# Editing a minibinder against a Streptomyces DUF3558 protein

A lone tryptophan lay on the strands that formed this binding site, with an arginine and several small side chains nearby. The target was a DUF3558 domain-containing protein from Streptomyces, possibly just one domain of it, and the binder had 69 residues.

Target sequence: MKRSHLCGVLAIAALLASGCSSDKPGYDYSIPSRMCGVDVDKSAVKPLLPPGKEGKATEVGANDWKHHTCWVVVDKKRELAVSVARDSAVDDASKYGEEEYKNFRKTSLNEPVTSAGIGDDGAVAWMKCRPKPGQPQEEMPDFPYTHLVLKIHTAAEIDHRADLERFLRSYIPNLTEAWCT

Starting binder: MSAELAKKIKVKLKGKEYIFRRFDPYVYIAYDPNDPFAILEGNILRVYPIDSPKATVYIVDDDGVKEIK

Predicted structure:
């Protein structure tokens, strides 16, 4: 006598979402919880991304000790990019930011941040950072690696400065834990 | 005393002009949300498709840009 499992899987009631959900744009993709190999609060990332059907996080230079770039593509458009690099000095954030971002204004963040600013389409921050033991302390004779520079670009040009600041405050502590002594 | 490094440089590749901005002494980054992402490190150009970590790699020299296979 052959005993087969009767399709003993319960008849799962197919919960068809019958209703008027068609007028609610949603996030039909996963919000990343890591960016450039560093943990990030999803609630800090989500406001920087639009609703959409497909989302993909991509990372470049994941094993590069001096530079790491990552971005999120939503519906075939790169909506958020984060870049981290080691730097030998702090630039004048006002001059840099005015060239790279719209409506850029300097802002103050916690140590170890030494210079920062936010525009409509992104943000930049320099922070004190000694490389971890065993990493090169300089790439060139004239460039000792004493800082990190974090650059953020969003495709949206909507003023969301509070969201960008929240991201900076959430991400930077984890970034320095991962990259600095 | 170091020579002043250019803040921006332009590179033309396959009919597309990339405007690179200095990120650090050796690294320049070209970013436009509608374009491939590109990183220029020294004379090595890496161009990434919009959703892939695999780059096409080029050497940039005085004669132009040549793909490395």
């Amino acid at each position: 006598m052959k005993r087969s499992h009767l399709c003993g899987v319960l008849a799962i009631a197919a919960l068809l979402a019958s209703g008027c959900s068609s007028d609610k744009p949603g996030y039909d993709y996963s919000i990343p919880s890591r960016m450039c190999g560093v943990d990030v609060d999803k609630s800090a990332v989500k406001p920087l991304l639009p609703p959409g059907k497909e989302g993909k996080a991509t990372e470049v230079g994941a094993n590069d000790w001096k530079h790491h770039t990552c971005w999120v593509v939503v519906d075939k458009k790169r909506e958020l990019a984060v870049s981290v690099a080691r730097d030998s000095a702090v630039d004048d954030a006002s001059k840099y930011g005015e060239e790279e971002y719209k409506n850029f204004r300097k802002t103050s963040l916690n140590e170890p941040v030494t210079s920062a600013g936010i525009g409509d389409d992104g943000a930049v921050a320099w922070m004190k950072c000694r490389p971890k033991p065993g990493q090169p302390q300089e790439e060139m004779p004239d460039f000792p690696y004493t800082h990190l520079v974090l650059k953020i670009h969003t495709a949206a040009e909507i003023d969301h400065r509070a969201d960008l600041e929240r991201f900076l405050r959430s991400y930077i502590p984890n970034l320095t834990e991962a990259w600095c002594t | 005393m170091s020579a002043e490094l250019a803040k921006k440089i332009k590179v033309k590749l396959k009919g597309k002009e990339y405007i690179f901005r200095r990120f650090d002494p050796y690294v320049y980054i070209a970013y436009d949300p509608n374009d491939p992402f590109a990183i220029l490190e020294g004379n090595i150009l890496r161009v990434y498709p919009i959703d892939s970590p695999k780059a096409t790699v080029y050497i940039v020299d005085d004669d132009g840009v040549k793909e490395i296979k």

All structures and changes in binding came from computation, and none was measured. Each candidate was compared with the parent, meaning the best design up to that point.

## Candidate 1: position 33

Changing P to E at position 33 was predicted to impair binding. The proline, in a binder loop, had packed against target A155, whereas the glutamate version could not be placed on the target with confidence. Proline restricts the backbone, so the edit may have loosened the loop as well as putting charge at a nonpolar contact.

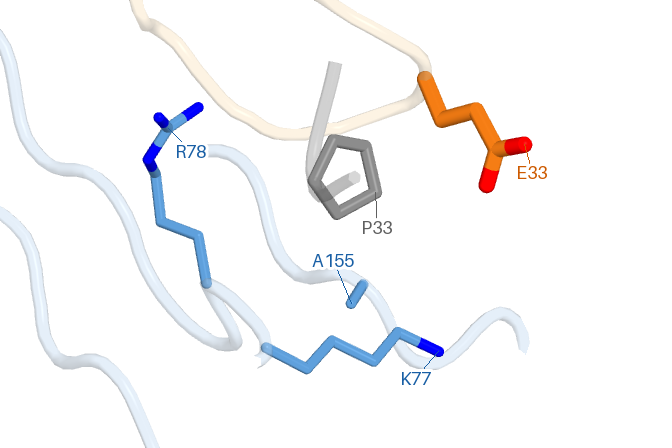
P to E at position 33, overlaid on the parent's pose near K77, R78 and A155, with the old side chain gray, the new one orange and target residues blue. These views use one predicted model apiece and draw its polar contacts as dashes; the text goes by what most predictions agree on, which may be fewer bonds.

## Candidate 2: position 5

L to Y at position 5 was predicted to be tolerated. This loop leucine had made no consistent contact with the target. Tyrosine reached target M140, but the added contact brought no clear gain, and the parent was kept.

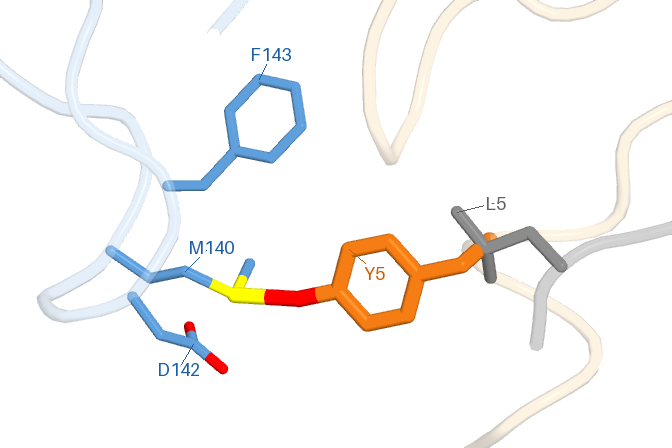
L to Y at position 5, with target M140, D142 and F143.

## Candidate 3: position 25

With P to G at position 25, the candidate ranked lower. The loop proline had rested on target M140 and F143, and no reliable pose emerged with glycine. Removing the ring probably cost both nonpolar surface and loop stiffness.

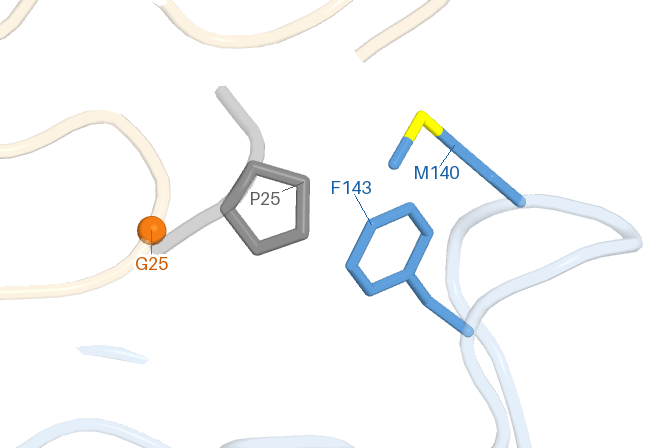
P to G at position 25, overlaid on the parent's pose beside target M140 and F143.

## Candidate 4: position 5

L to V at position 5 left predicted affinity essentially unchanged. Neither side chain touched the target consistently. Together with the tyrosine result, this suggested that size mattered little here.

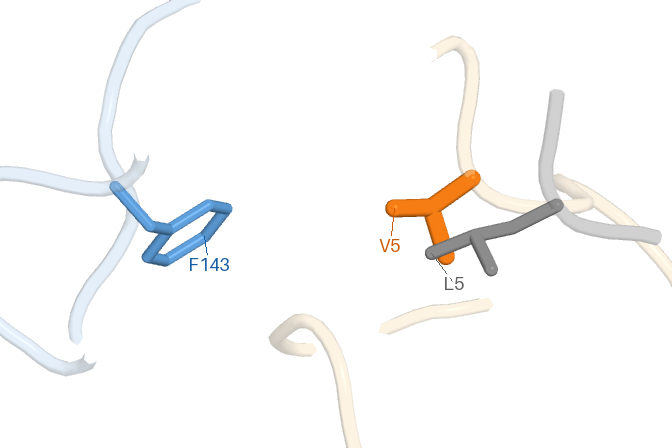
L to V at position 5, with target F143.

## Candidate 5: position 25

P to E at position 25 was expected to reduce affinity. Proline's packing on target M140 and F143 again gave way to an uncertain pose. Glutamate's charge is a poor match for those residues, but uncharged glycine had also ranked lower, so losing proline was the likelier common cause.

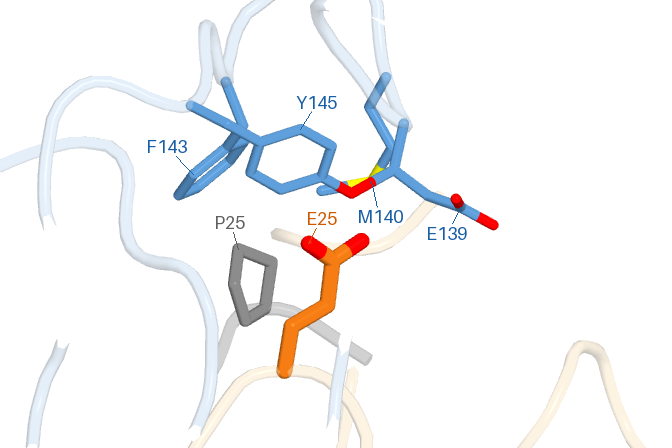
P to E at position 25, overlaid on the parent's pose near target E139, M140, F143 and Y145.

## Candidate 6: position 50

Predicted affinity decreased with I to V at position 50. The loop isoleucine had packed on target V73 and hydrogen-bonded through its backbone to W71. With valine, the binding pose was uncertain. Valine is only one carbon smaller, so reach may have mattered, though the contacts could not confirm that.

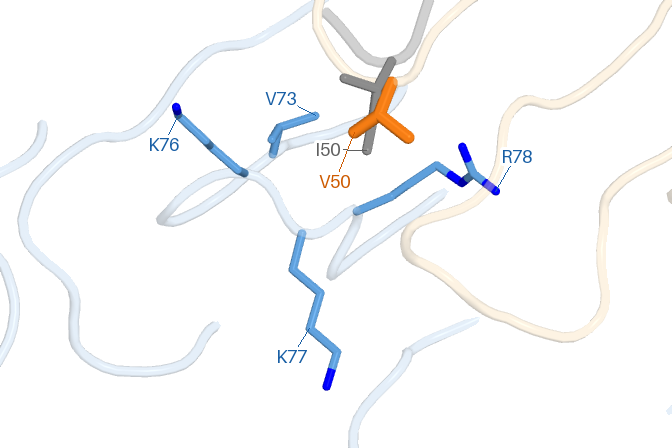
I to V at position 50, with target V73, K76, K77 and R78.

## Candidate 7: position 23

F to L at position 23 was predicted to improve binding greatly. From the binder's second strand, phenylalanine had contacted target H67, S83, V84, A85, V149 and K151. Leucine kept all but H67 and V84.

Elsewhere, binder D24 gained packing on target A85, binder V27 reached H67, and binder Y31 formed a hydrogen bond to the A155 backbone. Binder P25 lost its contact with F143, and I50 its backbone bond to W71. The smaller, more flexible side chain may have let the binder settle better against the target's strands. This candidate became the parent.

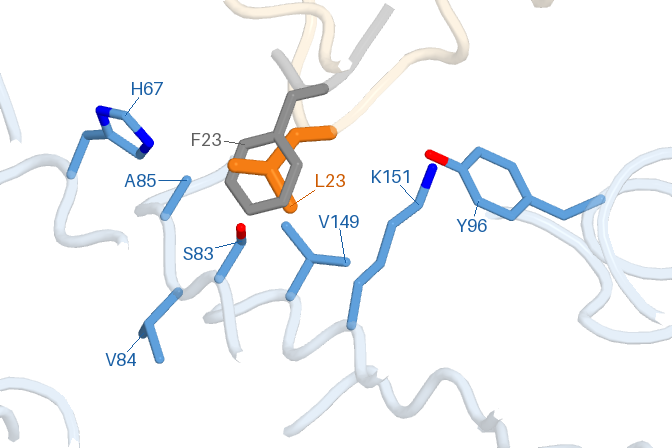
F to L at position 23, with target H67, S83, V84, A85, Y96, V149 and K151.

## Candidate 8: position 26

Y to L at position 26 ranked about level with the parent. The loop tyrosine had packed on target E139 and M140, while leucine retained only E139. The M140 contact seemed dispensable, and the edit was not kept.

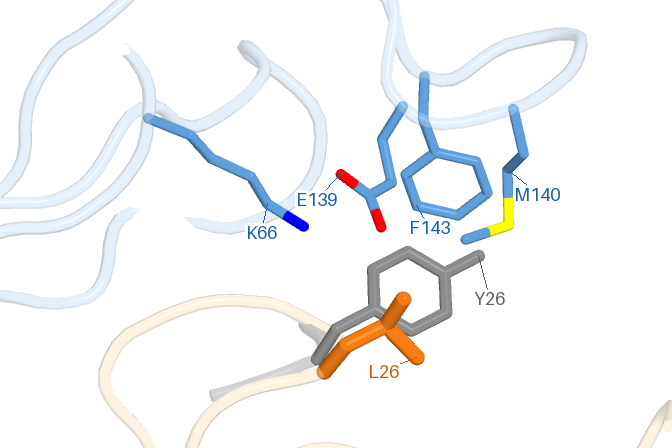
Y to L at position 26, with target K66, E139, M140 and F143.

## Candidate 9: position 21

R to F at position 21 was expected to enhance affinity. In the binder's second strand, arginine had packed on target E100 and hydrogen-bonded to the backbone of E99. Phenylalanine gave up that bond and packed on both helical glutamates.

Arginine might seem their natural partner, but exposed polar interactions compete with water. A flat ring lying on the glutamates' carbon stems may have been worth more. The edit was carried forward alongside L23.

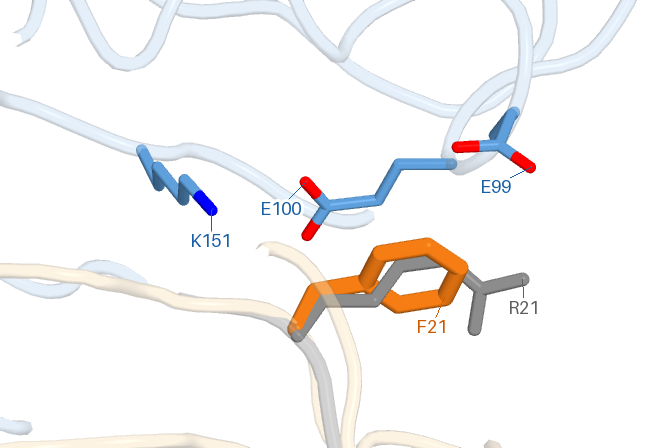
R to F at position 21, with target E99, E100 and K151.

## Candidate 10: position 24

Predicted affinity increased with D to A at position 24. Aspartate, in the same binder strand, had packed on target A85, whereas alanine only grazed A85 and R86. Binder R22 also gained a hydrogen bond to target Y96. The benefit may have come from that bond, or from no longer stripping water from a carboxylate. The new parent carried F21, L23 and A24.

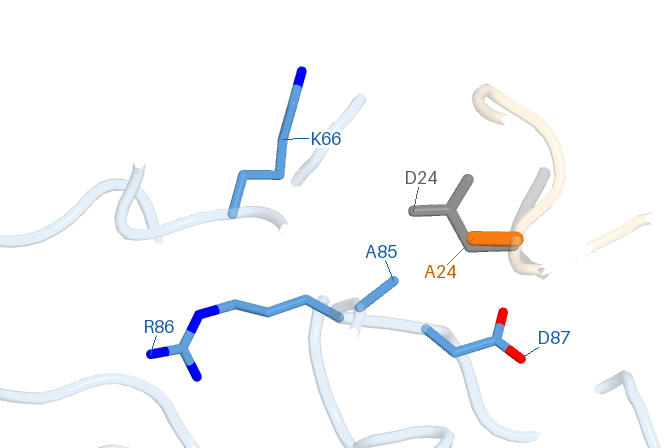
D to A at position 24, with target K66, A85, R86 and D87.

## Candidate 11: position 53

P to D at position 53 was predicted to be tolerated, and the parent stayed. This loop proline had packed on target T58, while aspartate merely brushed T58, E59 and V60. Unlike the prolines at 25 and 33, it appeared to contribute little.

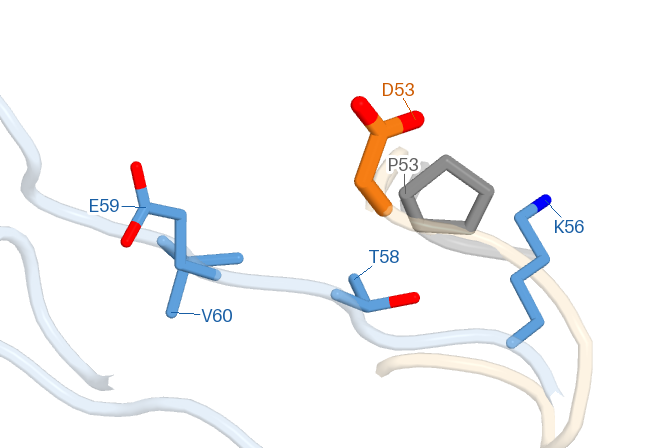
P to D at position 53, with target K56, T58, E59 and V60.

## Candidate 12: position 35

D to G at position 35 made no appreciable difference to predicted binding. Both residues hydrogen-bonded to target R78 through the binder's loop backbone, which glycine can do without a side chain. Binder V27 lost contact with target H67 at no evident cost.

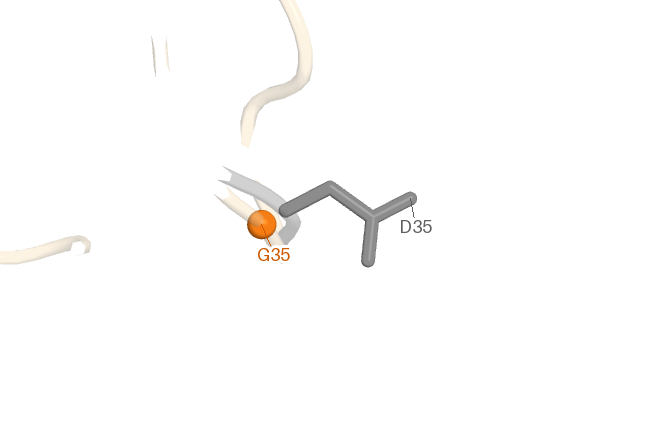
D to G at position 35, with no target residue near enough to draw.

## Candidate 13: position 48

Y to L at position 48 was predicted to be damaging. In the binder's fifth strand, both residues packed on target V60 and W71 and made a backbone hydrogen bond to R78, so the contacts did not explain the drop. A broad aromatic ring may simply have covered the tryptophan better.

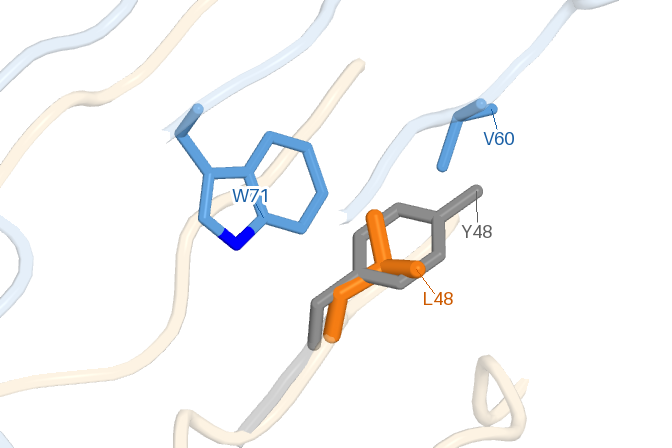
Y to L at position 48, with target V60 and W71.

## Candidate 14: position 37

After F to H at position 37, the candidate ranked about the same. Phenylalanine, in the binder's fourth strand, had packed on target T69, W71 and R78. Histidine lost T69 but kept the others, suggesting that a smaller, more polar ring sufficed. The parent was retained.

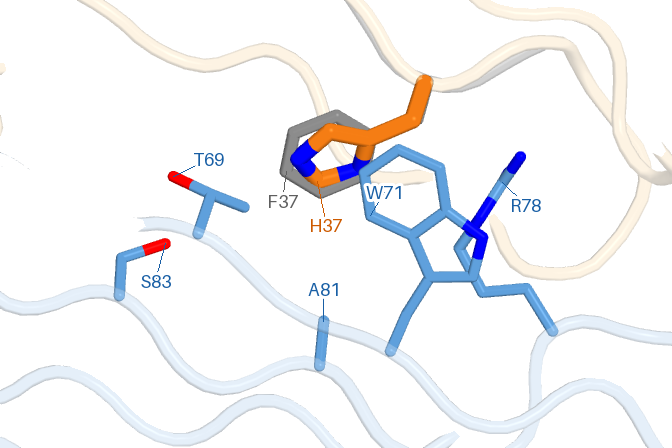
F to H at position 37, with target T69, W71, R78, A81 and S83.

## Candidate 15: position 26

Y to F at position 26 was predicted to be neutral. In this parent, tyrosine hydrogen-bonded to the backbones of target K66 and R86 and packed on K66, E139 and F143. Phenylalanine, lacking the hydroxyl, lost both bonds and packed on E139, M140 and F143. Those bonds apparently offered little net benefit, consistent with the earlier tolerance of leucine.

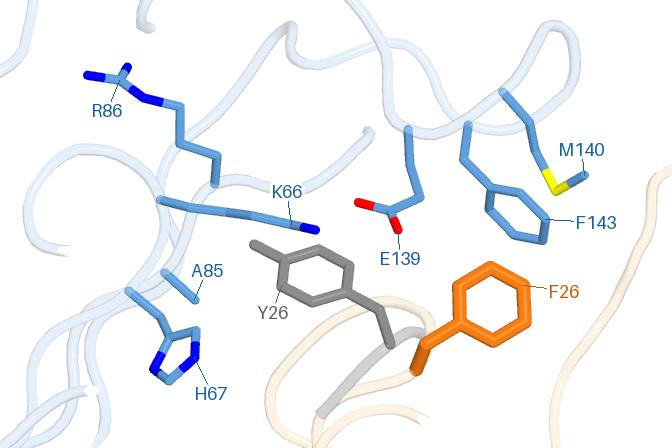
Y to F at position 26, with target K66, H67, A85, R86, E139, M140 and F143.

## Candidate 16: position 35

Predicted affinity held steady with D to M at position 35. The backbone bond to target R78 persisted, as it had with glycine. Binder P49 gained a backbone bond to R78, while binder I50 stopped packing on R78 and P25 on F143. These shifts seemed to balance out, and the edit was not kept.

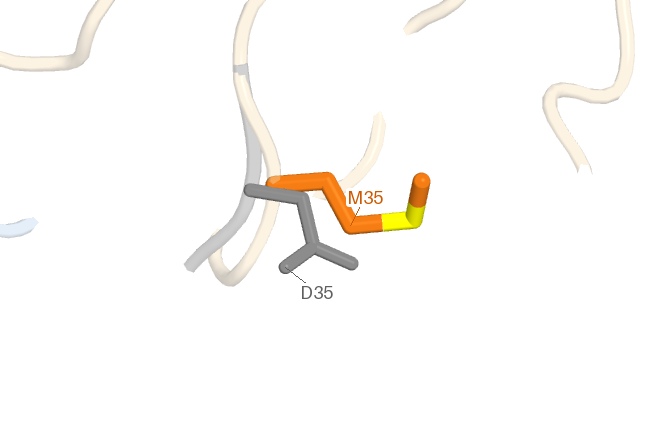
D to M at position 35, with no target residue near enough to draw.

## What this target wanted

The best design was candidate 10, combining R to F at position 21, F to L at position 23 and D to A at position 24. It ranked far higher than the start, with a confidently predicted interface.

Final binder: MSAELAKKIKVKLKGKEYIFFRLAPYVYIAYDPNDPFAILEGNILRVYPIDSPKATVYIVDDDGVKEIK

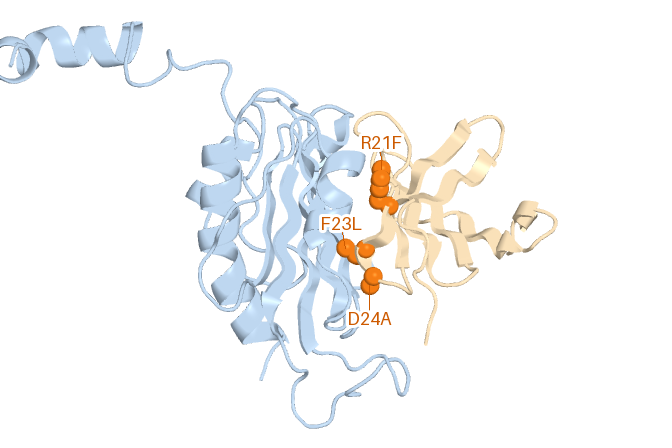
The final complex, with the target pale blue, the binder pale orange and side chains that differ from the start as orange spheres.

All the predicted gains came from the binder's second strand. The predictions favored leucine over phenylalanine at 23, against target S83, A85, V149 and K151. They also favored an aromatic ring at 21, over E99 and E100, and a small uncharged residue at 24.

They supported keeping binder P25 by target F143, P33 by A155, Y48 on V60 and W71, and I50 on V73. The edits to avoid were those that replaced either proline or shrank 48 or 50. Binder R22 and Y31 were well connected to the target but never varied.

Positions 5, 26, 35, 37 and 53 accepted every substitution tried without a clear gain. Target R78 was hydrogen-bonded through the binder's backbone, and position 35 needed no acidic side chain for it. Overall, the predictions favored well-sized nonpolar side chains over extra contacts or simple charge matching.